# A nanobody against a bacterial four-helix bundle protein

Target, a bacterial four-helix bundle protein: MSEAKLDVIVKAINLMEYTMTITSNRKRYPVKHLTLVKRIQNRCMDIYEYLLDANRLKLDTSKSERQELQTKAISCCDKLSCYVELSMKLNLIGSDTVGYWQKQINDVKYMSIAWRSKDKER

Starting nanobody: EVQLVESGGGLVQAGGSLRLSCAASGSISSIYATGWYRQAPGKQRVVVASIASTGSTVYSNSVKGRFTISRDNAKNTVYLQMNSLKPEDTAVYYCWLIQRSFKLYWGQGTQVTVSS

Backbone model:
Amino acid sequence: MSEAKLDVIVKAINLMEYTMTITSNRKRYPVKHLTLVKRIQNRCMDIYEYLLDANRLKLDTSKSERQELQTKAISCCDKLSCYVELSMKLNLIGSDTVGYWQKQINDVKYMSIAWRSKDKER
Amino acid sequence: EVQLVESGGGLVQAGGSLRLSCAASGSISSIYATGWYRQAPGKQRVVVASIASTGSTVYSNSVKGRFTISRDNAKNTVYLQMNSLKPEDTAVYYCWLIQRSFKLYWGQGTQVTVSS
């Protein structure tokens, strides 16, 4: 188990906490947007699960499956970013919230890309 | 409604140990993940450790090898055993819990102070 890879999972937990906090705010996300809230929360939890499962797989015996999970986590980051942008277009959140949220998503995304790239070198 | 109550914090000398407990009560359904955050004064809250429903654990690099998270499902309690404490571990420690119903809970926090 690589210690450097646990930093991305820690970042994913932080993203999950922030996402649940923002999307549980009824003044920002009223009940009529519940479908959007559920999709946002599901994508965020998927990111964490894919990275956790990738971390459990050994590089020497399950390299391809591990890289596939890392790729799925990266894809979920992109989907989550799109839903955050949609939330702003619907006037549910302001530009400061979008900026901070997108930064948290991007940190997880680029750390996951770096992790996958390092695994390919080995 | 779920309530989380932390206990076990306090003042300890560097090199010492503390064990934090987080008891969950109320309408507890299926737990997805639980763990600990900490926040030092003027700093952002950071993840310390987590344990998933599968039993898989995650530690931040700063505490790996020194801290151990565990869970007692019968008591709905999560523990953080903190060994070899350093002054940089000084913070308010918050327990958190996520249910599969997408509900996030956290406690009021417990102060840990490590003197040099």

The site is helical. The binder's CDR1 lies against target M45, Y48 and E49, its CDR2 reaches target I9 and L52, and its CDR3 and framework cover a stretch including target I13 and E17.

All structures and binding outcomes here are computed predictions, not measurements. Numbering is sequential along each chain, and swaps always name binder residues. Each mutant is made from, and compared with, the working design, the best so far.

## CDR3 and CDR1 against the helices

How does F102L+L104V alter the way the binder recognises the target?

Prediction: Recognition worsens. In CDR3, F102 packs against target Q41, N42 and M45, and L104 against target E17. Both replacements are smaller and may cover less surface, but the mutant has no reliable pose to inspect.

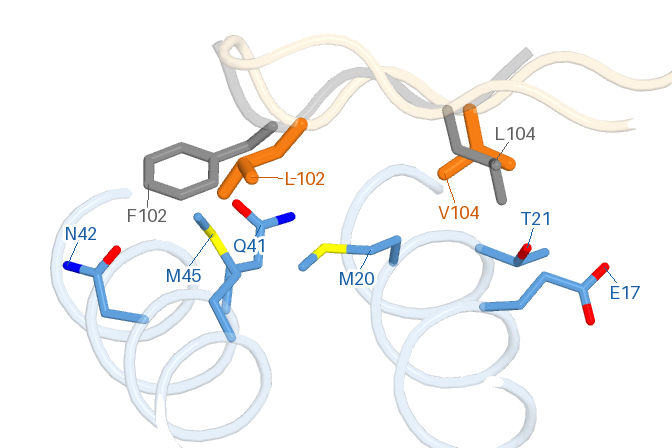
F102L+L104V near target E17, Q41, N42 and M45, with old side chains gray, new ones orange and target residues blue. The close-ups each come from a single predicted structure, whose polar contacts are dashed; the discussion ignores those that don't recur across predictions.

For Y32N+A33M, which way does binding move?

Prediction: Downward. In CDR1, Y32 rests on target M45, Y48 and E49 and hydrogen-bonds to E49, while A33 grazes target Y48. The mutant cannot be placed confidently; losing the tyrosine's broad ring is one possible cause.

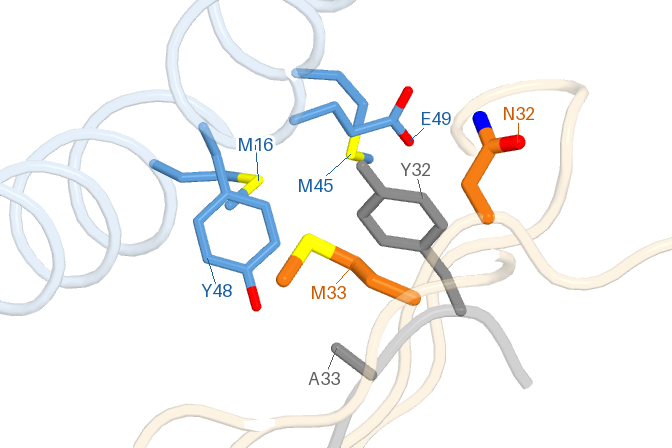
Y32N+A33M near target M45, Y48 and E49.

Would S56I+F102R be preferred over the working design?

Prediction: Yes, it binds far better. In CDR2, serine meets only target L52, whereas the larger isoleucine also packs on target R56. R102 keeps phenylalanine's contact with target M45, hydrogen-bonds to target N42 and forms salt bridges with target D46 and E49. Added packing and complementary charge may both help, although binder Y32 loses its hydrogen bond. Both swaps are kept.

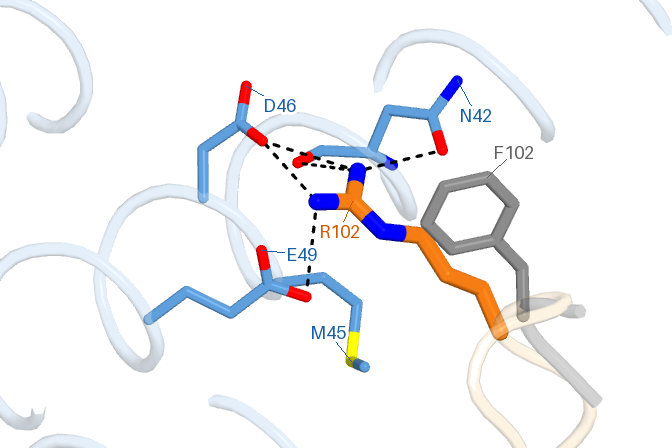
F102R near target N42, M45, D46 and E49, with the old binder laid onto the new pose.

How does A33L+S53G change recognition?

Prediction: It improves. Alanine at 33 meets only target Y48, while leucine also reaches target I13, plausibly filling hydrophobic space. Position 53 in CDR2 makes no lasting contact either way. Binder Y32 regains its hydrogen bond to target E49. Both swaps carry forward.

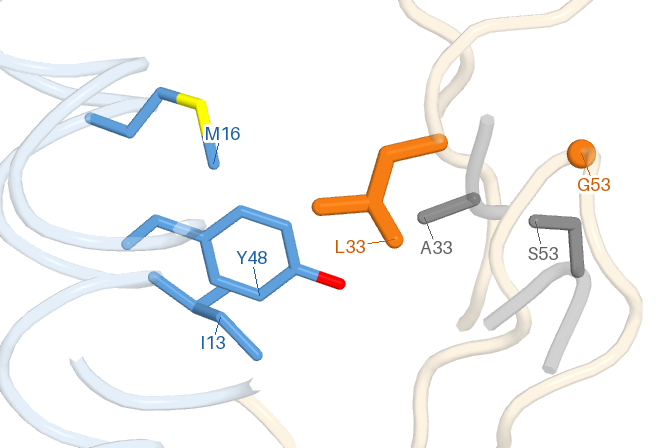
A33L+S53G near target I13, M16 and Y48.

## The CDR2 edge and the neighbouring loops

For T54D+L104F, does binding shift?

Prediction: It stays about the same. D54 forms a salt bridge with target R56, where threonine had no steady partner, and F104 covers target M20 and T21 as leucine does. Binder I56 loses target L52, among other shifts, so gains and losses may cancel. Neither swap is adopted here.

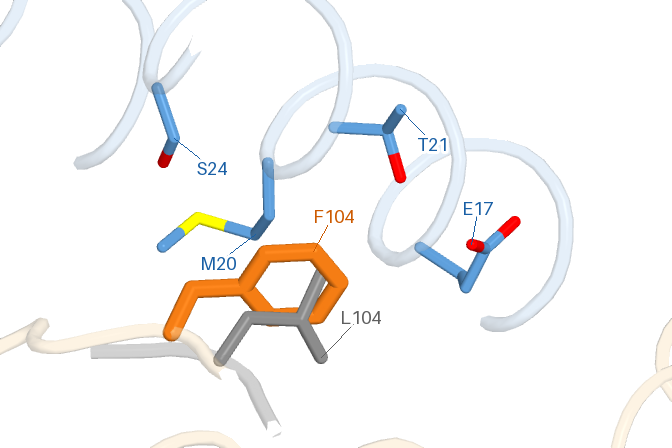
L104F near target E17, M20, T21 and S24.

Would Y32R+I56M engage the target better?

Prediction: No, it binds far worse, with no dependable pose. Y32 spans target M16, M45, Y48 and E49, and I56 spans target L52 and R56. Flexible chains may fit these surfaces less well than a ring and a branched side chain.

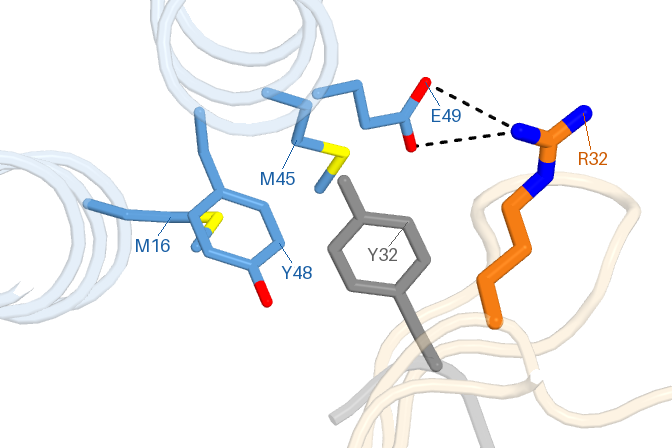
Y32R near target M16, M45, Y48 and E49.

What does L33M+I56W do to recognition?

Prediction: It worsens. M33 keeps leucine's contacts with target I13 and Y48 and adds target M16. The bulky W56, however, loses target L52 and only brushes target R56, making it the likelier cause.

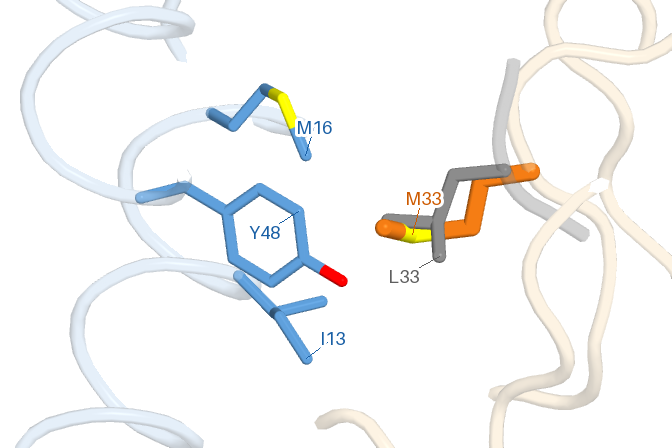
L33M near target I13, M16 and Y48.

For L33M+I56N+Q99L+R102F, which way does binding go?

Prediction: Sharply downward. M33 retains target I13 and Y48, and position 99 in CDR3 still lacks a steady contact. N56 keeps target L52 but loses target R56. F102 packs more widely than arginine but cannot hydrogen-bond to target N42. The losses at 56 and 102 may both matter.

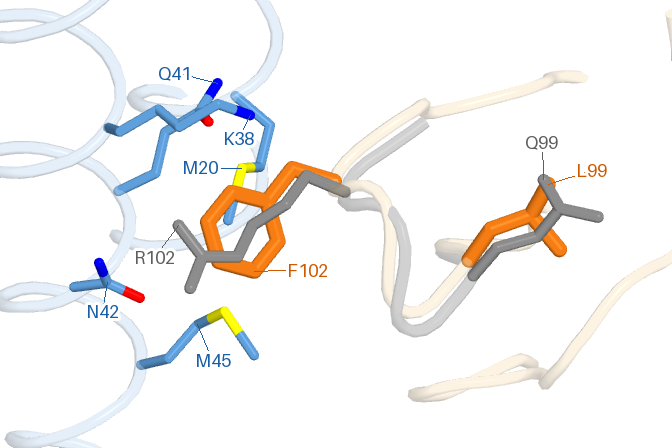
R102F+Q99L near target M20, Q41, N42 and M45.

Would I31V+A52S+R100E+L104F be preferred?

Prediction: Yes, it binds better. Binder positions 31 and 100 make no steady contact before or after, binder 52 still skims target Y48, and F104 retains target M20 and T21. Binder L33 gains target M16, but contacts are lost elsewhere, so the interface does not clearly explain the improvement. All four swaps join the working design.

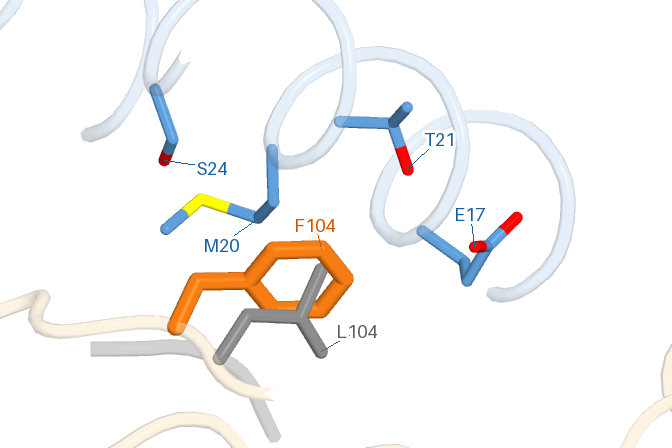
L104F near target E17, M20, T21 and S24.

## CDR1 and the surface around target Y48

How does Y32F+L33G+I56N+F104Y affect recognition?

Prediction: It becomes far worse. F32 packs more widely but lacks the hydroxyl that bonds to target E49. Glycine gives up leucine's contacts with target I13, M16 and Y48, and N56 loses target R56. New hydrogen bonds from Y104 to target E17 and T21 apparently cannot compensate.

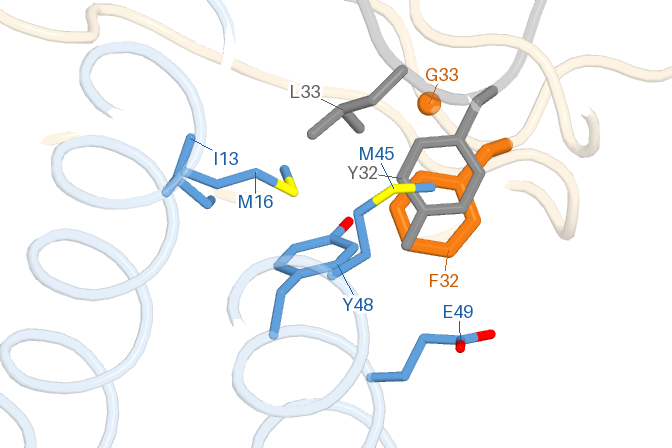
Y32F+L33G near target I13, M16, Y48 and E49.

For Y32W+L33F+I56L+F104Y, where does binding head?

Prediction: Steeply downward. W32 adds target Y48 but drops the hydrogen bond to target E49, and F33 loses target M16. L56 loses target R56 and scarcely meets target L52. Y104 trades target T21 for a hydrogen bond to target E17. Shape seems to matter as well as hydrophobicity.

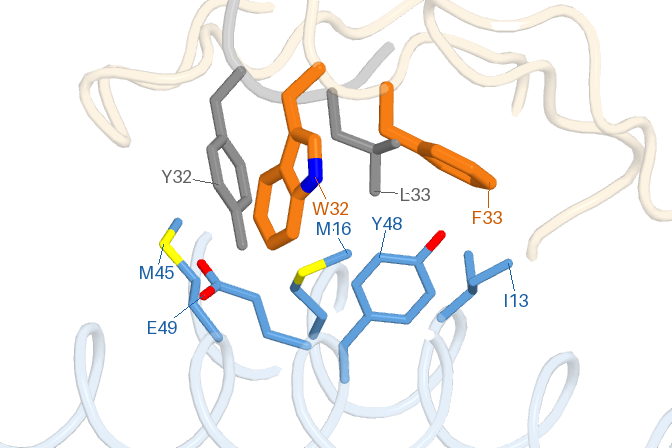
Y32W+L33F near target I13, M16, Y48 and E49.

Would Y32M+L33N+Y59F+F104M be the better choice?

Prediction: No, the working design binds far better. M32 leaves target M45 and E49 for Y48. N33 hydrogen-bonds to target Y48 but loses target I13, perhaps a poor trade on a hydrophobic patch. Position 59 in CDR2 still grazes target V10, and M104 exchanges target T21 for E17.

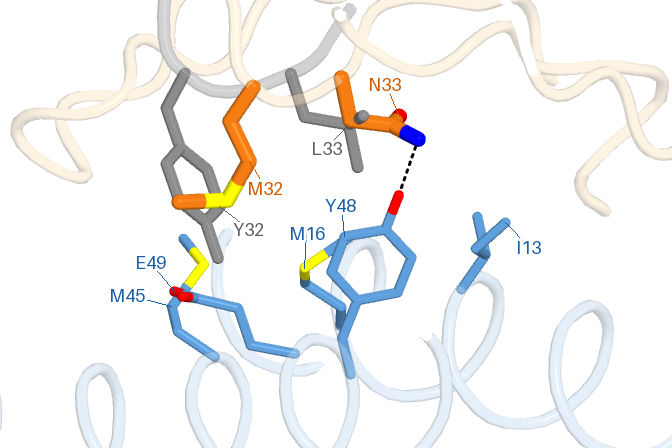
Y32M+L33N near target I13, M45, Y48 and E49.

## Across the three loops

How does L33P+S50Q+Y59E+F104W alter recognition?

Prediction: It worsens greatly, and no trustworthy pose emerges. L33 and S50 both meet target I13, Y59 skims target V10, and F104 covers target M20 and T21. Proline could distort CDR1, and the larger glutamine and tryptophan could crowd the interface.

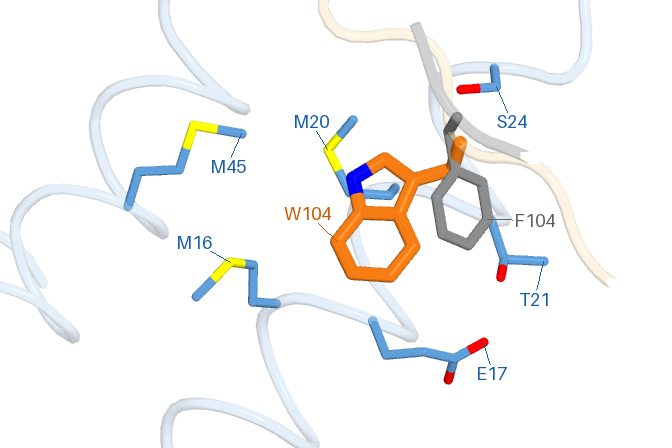
F104W near target E17, M20 and T21, with the mutant laid onto the earlier design's pose.

For S52E+V58G+I98P+R102F, how does binding move?

Prediction: Far downward, with the pose uncertain. The swaps remove side chains that pack on target I9 and I13 (V58), pack on target M16 and M20 (I98), and hydrogen-bond to target N42 (R102). They also put a charge where S52 brushes target Y48. Any could contribute.

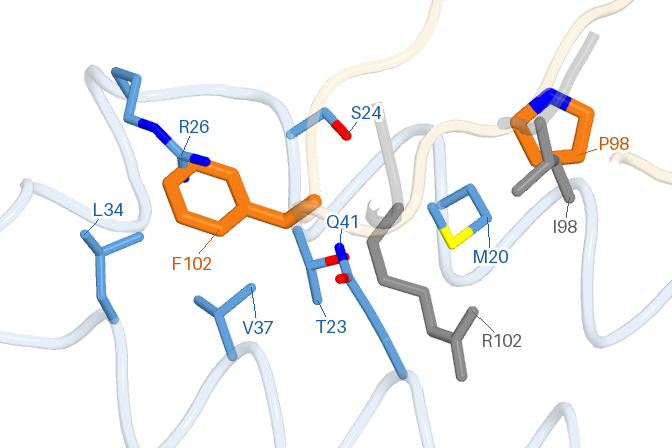
R102F+I98P near target M20, S24 and Q41, with the mutant laid onto the earlier design's pose.

Would Y32F+L33Y be favored?

Prediction: No, it binds far worse. Both rings keep the old packing partners, but F32 cannot hydrogen-bond to target E49. Binder Q44 also loses its packing on target Y100, and binder F104 on target T21. The missing hydroxyl or extra bulk at 33 may be responsible.

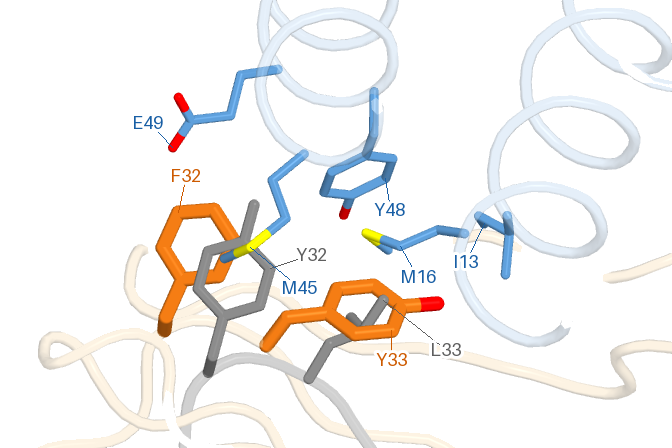
Y32F+L33Y near target I13, M16, Y48 and E49.

What does Y32N+I98W do to recognition?

Prediction: It weakens greatly. The short N32 loses target M45 and hardly reaches target E49. W98 leaves target M20 and spreads onto target M45, Y48 and E49. Binder L33, I56 and V58 each lose a contact, suggesting the ring disturbs the wider fit.

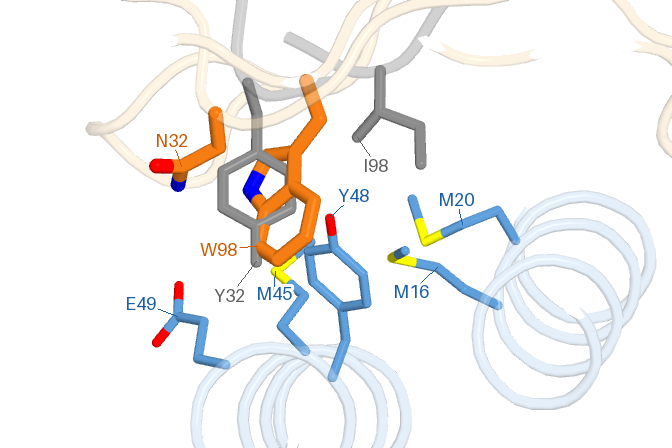
I98W+Y32N near target M16, M45, Y48 and E49.

For L33V+V58Y, which direction does binding take?

Prediction: Strongly downward. The shorter V33 loses target I13 and only grazes target M16 and Y48. Y58 adds target L6 and L52 to valine's contacts, while binder I56 loses L52. Extra contact at the edge apparently cannot replace central packing.

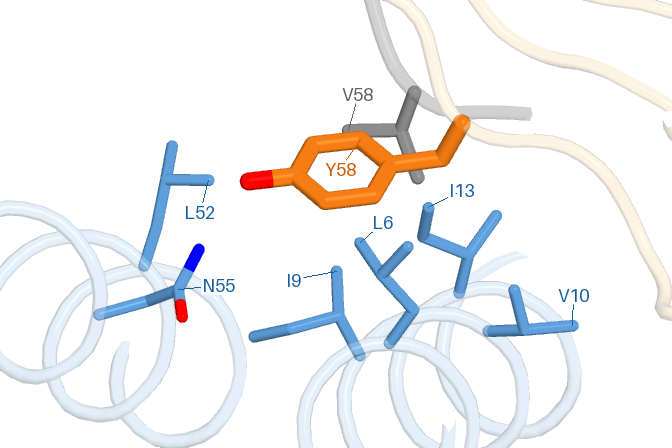
V58Y near target L6, I9, I13 and L52.

Would Y32W+L33I be preferred?

Prediction: No, it binds far worse. W32 adds target M16 and Y48 but forfeits the hydrogen bond to target E49. I33 misses target I13, perhaps because it branches closer to the backbone than leucine.

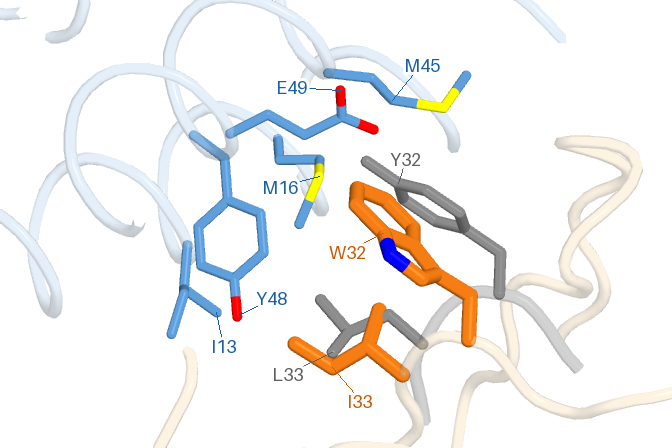
Y32W+L33I near target I13, M16, Y48 and E49.

How does S52P+I56F+I98V+R102S change recognition?

Prediction: It deteriorates greatly. P52 remains a glancing contact near target Y48, and F56 loses target L52. V98 no longer packs on target M16 or M20, and S102 loses the hydrogen bond to target N42. The shortened CDR3 side chains probably lack reach.

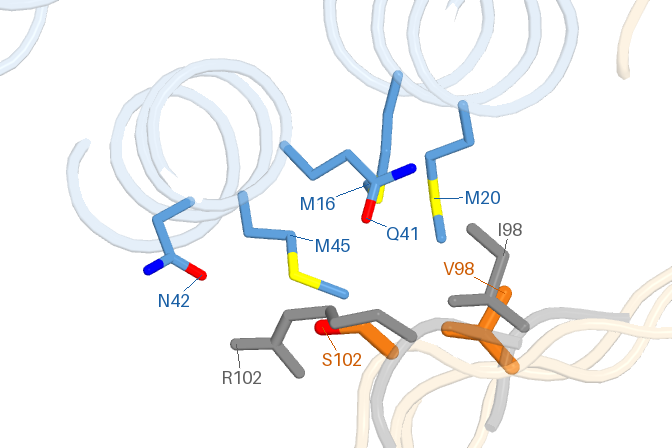
R102S+I98V near target M16, M20, N42 and M45.

## The whole interface

The best design overall carries I31V+L33 in CDR1, the latter from A33L, along with A52S+S53G+S56I in CDR2 and R100E+F102R+L104F in CDR3. It is predicted to bind far better than the start, with a confidently modelled interface.

Final sequence: EVQLVESGGGLVQAGGSLRLSCAASGSISSVYLTGWYRQAPGKQRVVVASISGTGITVYSNSVKGRFTISRDNAKNTVYLQMNSLKPEDTAVYYCWLIQESRKFYWGQGTQVTVSS

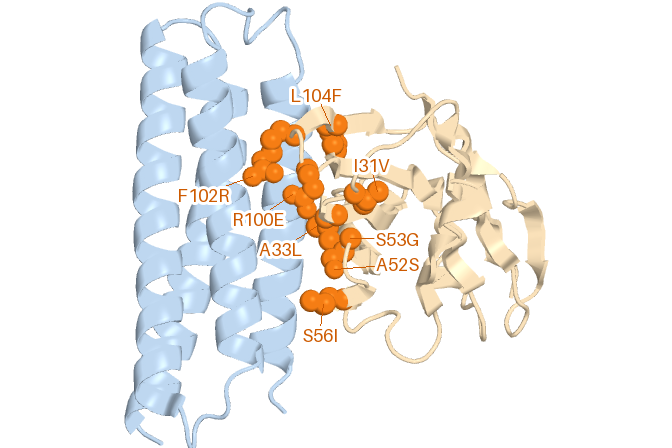
The final complex, with the target pale blue, the binder pale orange and side chains that differ from the start as orange spheres.

Every mutant combines swaps, so preferences at single positions are inferences. The predictions favor well-fitted aliphatic side chains on the target's hydrophobic face: L33 against target I13, M16 and Y48, I56 against target L52 and R56, V58 against target I9 and I13, and I98 against target M16 and M20. Binder F104 covers target M20 and T21, though leucine makes the same contacts.

Beside that face, they favor long side chains that both pack and hydrogen-bond. Binder Y32 and R102 lie on target M45 and bond to target E49 and N42, respectively. The framework contributes too, with binder R45 pairing with target E17, W96 packing on target I13, and N61 bonding to target D7.

The predictions argue against replacing Y32, putting rings at 33, 56 or 98, or shortening the side chains at 33, 98 or 102. Extra salt bridges alone are a poor guide, since R102 forms them in several mutants predicted to bind far worse. What appears to suit this target is close hydrophobic fit with those hydrogen bonds intact.